The target is a STAS domain-containing protein from Mycobacteriaceae.

Target sequence: MTFRRPRTRRRHRDRARFVCRVEHSTTIVAVRGDIDGSNAYDLLQEARGRTVIRHAPLILDLTAVTFLGADGLRTLLAISRRHASTAPPWIVVPGRAASRLLQIGDTARQIPTAESVHEALTILFWDDLVNG

Starting nanobody: QVQLVESGGGLVQAGGSLRLSCAASGRTSSIDSSGWFRQAPGKEREFVAVVRTSNGKTDYAHSVKGRFTISRDNAKNTVYLQMNSLKPEDTAVYYCAVRLKRVGNRLSIYWGQGTQVTVSS

Predicted structure:
């Protein structure tokens, strides 16, 4: 048996889904599924596209992420390094899977985190209030 | 690293007043602002008032502006909420919160345990 079919877009859908909503002028990007080398760049593009186009604070909700690989961590660190200057603030809500990787791989605590989307919204609201 | 203890809640008739206190202990020198939030049954916690440590500037939720006053006693590391002209809609658990000065990309908020305020008609 030598015939092969090309891989379909269905494989990317099975690995992760990105859902965007806006609450209190903050963009929330919720991710469900697995983040690995095959889709880590898509995560970066979602974060950059939302902050540039909407020019609004970002919450990256990873609470429904079942697996976050080394490429996913590298992507979050890259977002953090690029976010330091003129972009609106951002916070990651890591959930269980991402929290374990962040504890090991983000020892300098470069990635801003919160325990829940509600806490993240509160932190961003408070920061805007006192700095605005 | 910061512990907050609220007091002063209770039952009051509509139109009455209450004064809430929030005593902070621990690493209080890192606090850059203090505030009050509240949560009514079945609702999300909502902002009430904030005061900045550096300059004393305040901000209020629209629903309480003109009726509530936040203040701070620097010597006691205590934040107050004076609540006047109370309405049944003000019934909630009131939470004190403080924000610490940013360290790198990290912001830290510490919360008290909450104090019940009940306004009867």

All structures and binding effects here are computed rather than measured.

## Candidate 1

Problem: Where does S34R+R106Y+I109E stand against the parent, our best design so far?

Solution: Far behind in predicted binding, so the starting nanobody stays. Binder I109 lies against target T122, I123 and W126, a largely hydrophobic patch that may reject glutamate. With no reliable pose for the candidate, that remains an inference.

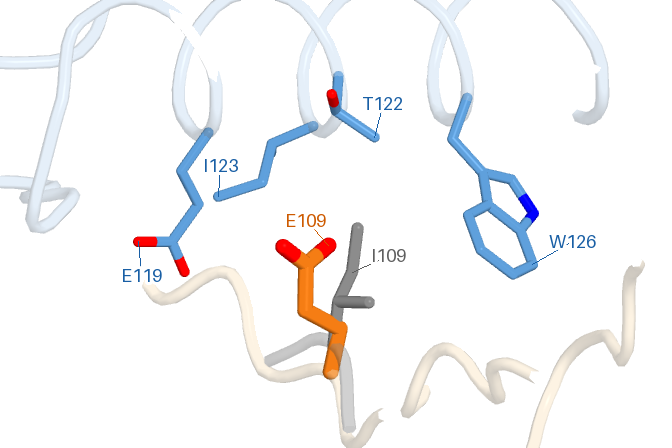
I109E overlaid on the parent's pose near target T122, I123 and W126, with the old side chain gray, the new orange and target residues blue. Each close-up shows one of several predicted models, with close polar atoms joined by dashes; the text follows the consensus of the predictions, so the two can differ.

## Candidate 2

Problem: Would I regret ordering S33L+R99H+I109F?

Solution: Probably; predicted binding is far worse, and no dependable pose emerges. All three original residues touch target W126. Leucine lacks serine's hydrogen-bonding hydroxyl, and histidine is unlikely to keep binder R99's salt bridge to target D127, but their effects cannot be separated.

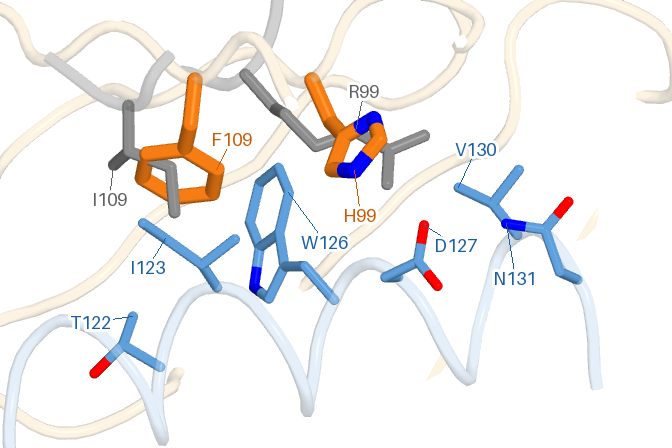
R99H and I109F near target I123, W126 and D127.

## Candidate 3

Problem: Is S33T+R106T+L107I a gain or a loss?

Solution: A predicted loss. Binder T33 touches target W126 without the former hydrogen bond, I107 keeps target I123 but leaves D127, and T106 has no steady partner. The pose shifts, and binder R52, R99 and R102 also lose contacts, so the cost may be shared.

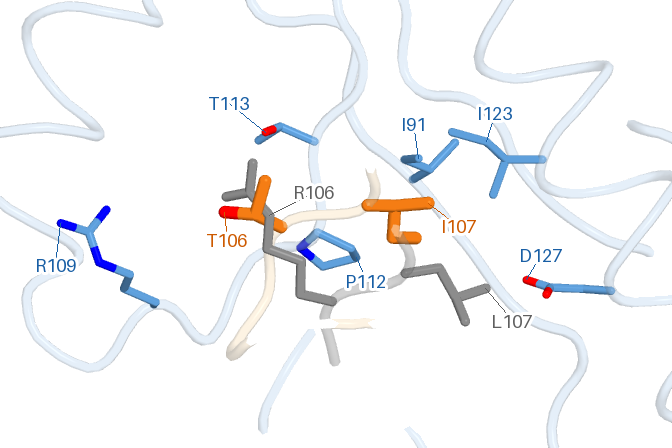
L107I and R106T near target R109, I123 and D127.

## Candidate 4

Problem: Does S33Y+S34Y+R99F lose affinity?

Solution: Yes, predicted affinity falls. Binder Y33 reaches target V130 but loses the hydrogen bond to W126, while Y34 finds no lasting contact. Binder F99 trades target W126, D127 and V130 for I123. The pose moves, perhaps to accommodate the rings, and binder I109 leaves target W126.

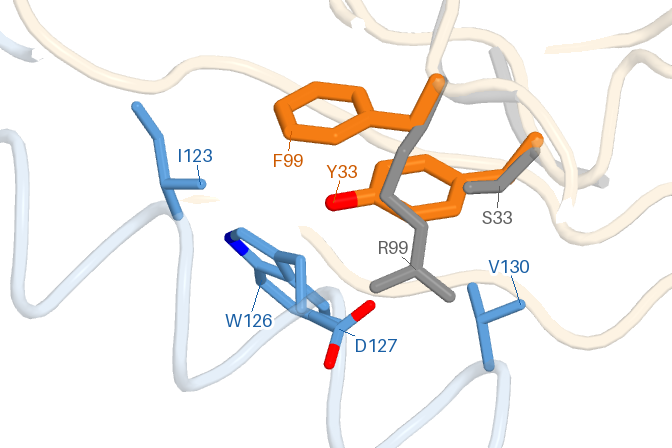
R99F and S33Y near target I123, W126 and V130, with the parent overlaid on the new pose.

## Candidate 5

Problem: How does S33G+G35R+V98E compare with the parent?

Solution: It is predicted to trail far behind, with no trustworthy pose. Binder G35 and V98 sit at the edge of target W126, where long, charged side chains may not fit. Glycine also removes the binder S33 hydroxyl.

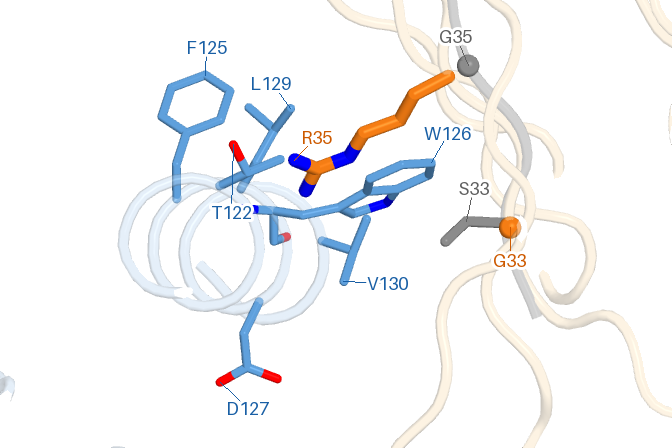
G35R and S33G overlaid on the parent's pose near target F125, W126 and L129.

## Candidate 6

Problem: Is S33F+S34G+R99Y an order I would regret?

Solution: Probably; computed binding drops sharply, and the pose is uncertain. Rings replace binder S33 and R99, the polar partners of target W126 and D127. Crowding around the tryptophan is plausible, as in candidate 4.

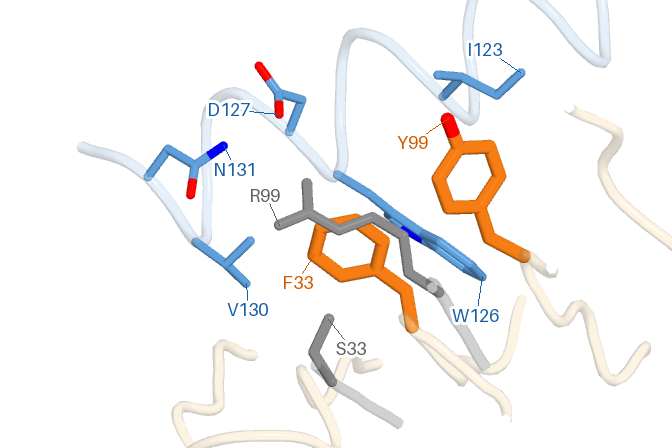
R99Y and S33F near target W126, D127 and V130.

## Candidate 7

Problem: Would you call S34Y+G35S+R106L a gain or a loss?

Solution: A large predicted loss, without a credible pose. Leucine removes a positive charge near target R109, which seems reasonable. However, the other replacements enlarge small residues bordering target W126, where space may be scarce.

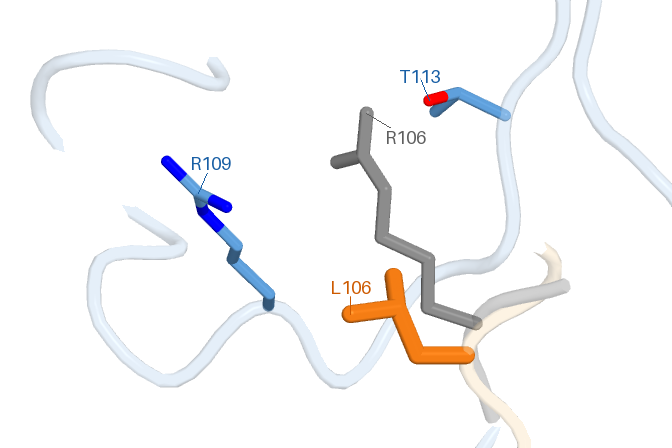
R106L overlaid on the parent's pose near target R109 and T113.

## Candidate 8

Problem: Does S33G+R106H+I109P give up affinity?

Solution: No, predicted affinity is about the same, and the parent stays. Binder P109 keeps nonpolar contact with target I123 and W126, while H106 has no stable partner. Binder G33 loses the hydrogen bond to target W126, but new ones from binder R99 to target N131 and the D127 backbone may compensate.

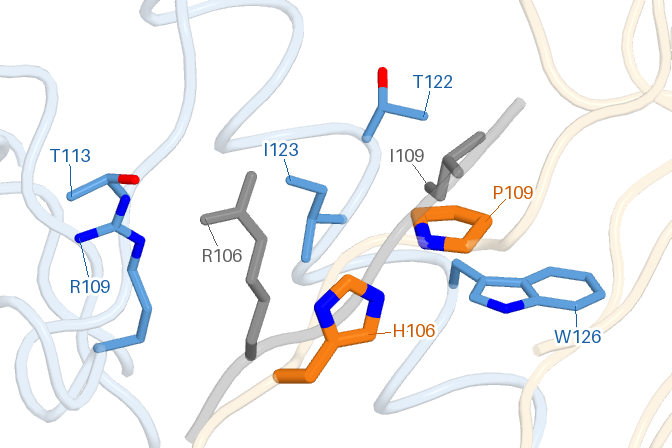
I109P and R106H near target R109, I123 and W126.

## Candidate 9

Problem: Where does R52I+R99V+I109R stand relative to the parent?

Solution: Far behind in predicted binding, with its placement unresolved. Isoleucine cannot reproduce binder R52's hydrogen bonds to the target backbone at L129 and V130, and valine cannot pair with target D127. Arginine meanwhile brings charge to a hydrophobic contact. Any of these could contribute.

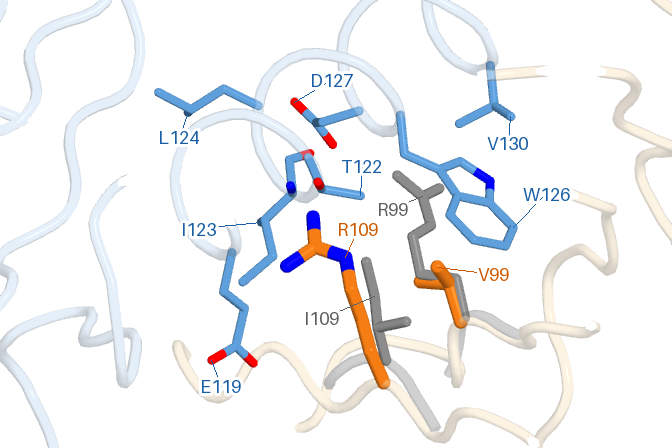
I109R and R99V overlaid on the parent's pose near target I123, W126 and D127.

## Candidate 10

Problem: Would I regret choosing V50L+R99N+R106H?

Solution: Not really; expected binding is essentially unchanged, and the parent stays. Binder L50 exchanges target W126 for V130 while keeping L129, and binder H106 hydrogen-bonds to the target R109 backbone. Binder N99 still touches target W126, so the lost salt bridge appears dispensable in this combination.

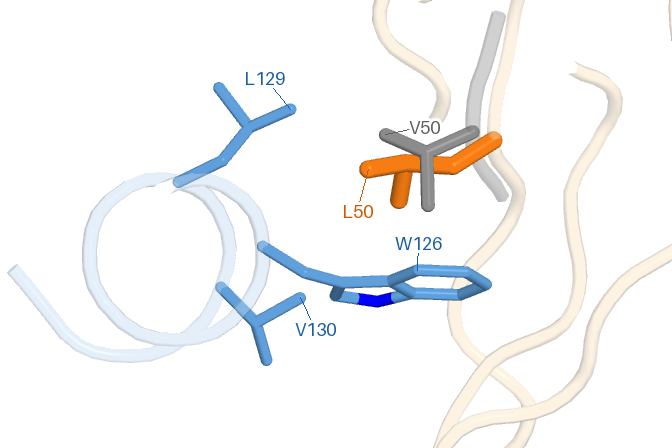
V50L near target W126, L129 and V130.

## Candidate 11

Problem: Does T53W+R102G+L107I amount to a gain or a loss?

Solution: A predicted gain, making it the new parent. Binder G102 and I107 give up contact with target D127, including a salt bridge, and position 53 remains unengaged. However, binder V103 now rests against target R109, whose backbone pairs with that of binder N105. Glycine may let this CDR3 loop settle differently, though no replacement is tested alone.

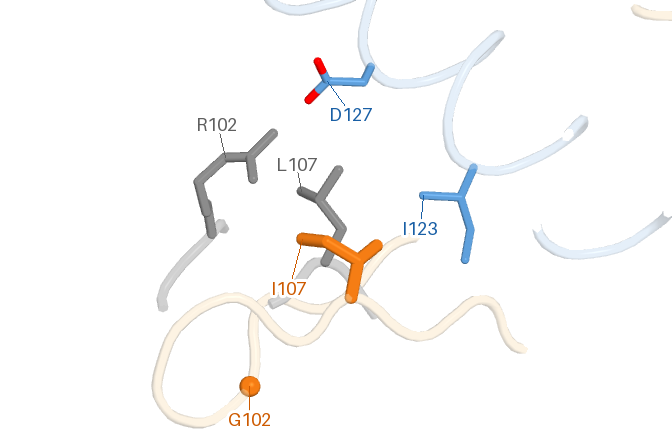
L107I and R102G near target I123 and D127.

## Candidate 12

Problem: Does S30G+K101R+V103E lose affinity?

Solution: No, it gains predicted affinity and becomes the parent. None of the new residues steadily touches the target, and position 103 lets go of target R109. Binder V50 adds target V130, and binder N105 rearranges its contacts around target R109, leaving Q110. These changes do not clearly explain the gain.

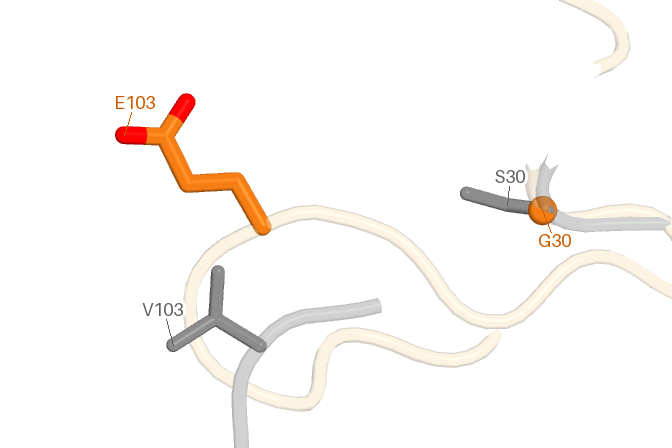
V103E and S30G, with the parent overlaid on the new pose and no target residue near enough to draw.

## Candidate 13

Problem: Where would you place N55D+K57R+G104L against the parent?

Solution: Ahead in predicted binding, so all three replacements carry forward. Where binder G104 only grazes the surface, leucine lies against target Q103 and R109, whose side chains offer nonpolar stems. Binder N105 adds hydrogen bonds to target I111 and T113. Contacts at binder positions 55 and 57 are unchanged, suggesting, without proving, that the benefit comes from CDR3.

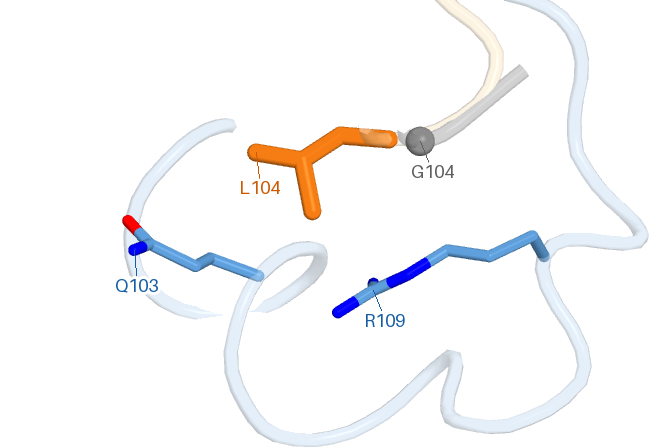
G104L near target Q103 and R109.

## Candidate 14

Problem: Is R57K+D59E+L104F something I would regret ordering?

Solution: Not really; modelled binding is about level, and the parent stays. Binder F104 covers target Q103 and R109 as leucine does, and position 59 still only brushes target L129. Binder K57 hydrogen-bonds to the target V130 backbone and binder R106 gains a salt bridge to target E115, without evident net benefit.

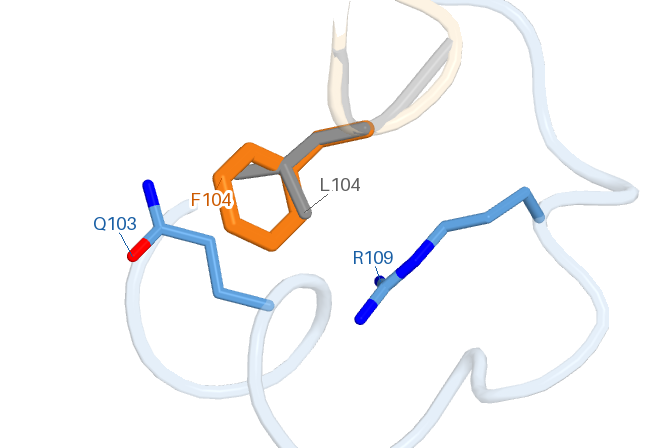
L104F near target Q103 and R109.

## Candidate 15

Problem: Is L104G+R106Y+I107R a gain or a loss?

Solution: A large predicted loss, so the parent stays. Glycine surrenders the packing against target Q103 and R109, and tyrosine leaves target T113 and A114 for R109. Binder R107 keeps target I123 but loses I91 and the backbone pairing with T113. Together, the replacements probably loosen CDR3.

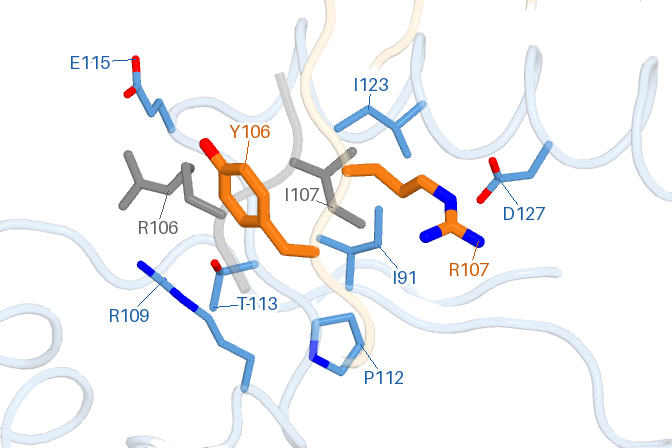
I107R and R106Y near target I91, R109, T113 and I123.

## What the predictions favor

The best design is candidate 13, predicted to bind far better than the start. It carries S30G+T53W+N55D+K57R+K101R+R102G+V103E+G104L+L107I.

Final sequence: QVQLVESGGGLVQAGGSLRLSCAASGRTSGIDSSGWFRQAPGKEREFVAVVRWSDGRTDYAHSVKGRFTISRDNAKNTVYLQMNSLKPEDTAVYYCAVRLRGELNRISIYWGQGTQVTVSS

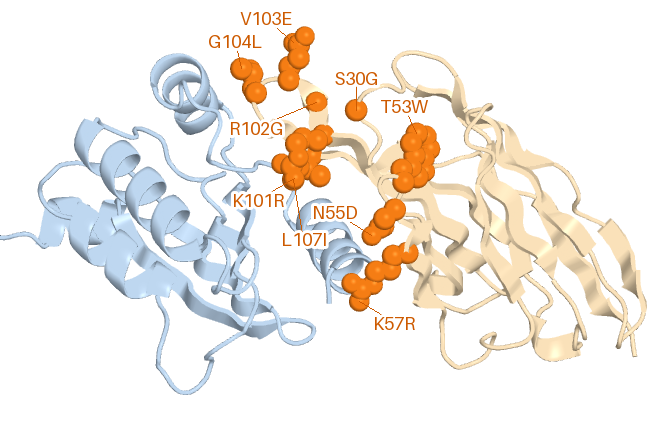
The final complex, with the target pale blue, the binder pale orange and side chains that differ from the start as orange spheres.

The predictions favor enclosing target W126 with a small residue at binder 33 and nonpolar side chains at 37, 50, 97 and 109, while binder F47 covers target F125 and L129. Polar partners line the edge: binder R52 hydrogen-bonds to target V130 and N131, and binder R99 pairs with target D127, although asparagine is tolerated there in one combination.

They also favor a closely fitted CDR3, with leucine or phenylalanine at binder 104 against target Q103 and R109. Binder N105 and R106 supply hydrogen bonds along the target loop from R109 to T113, and binder I107 provides a hydrophobic contact with target I91 and I123.

They disfavor combinations that enlarge binder 33 to 35, put aromatic rings at 99, or place charge at 107 or 109. Because replacements always arrive together, each of these preferences remains an inference.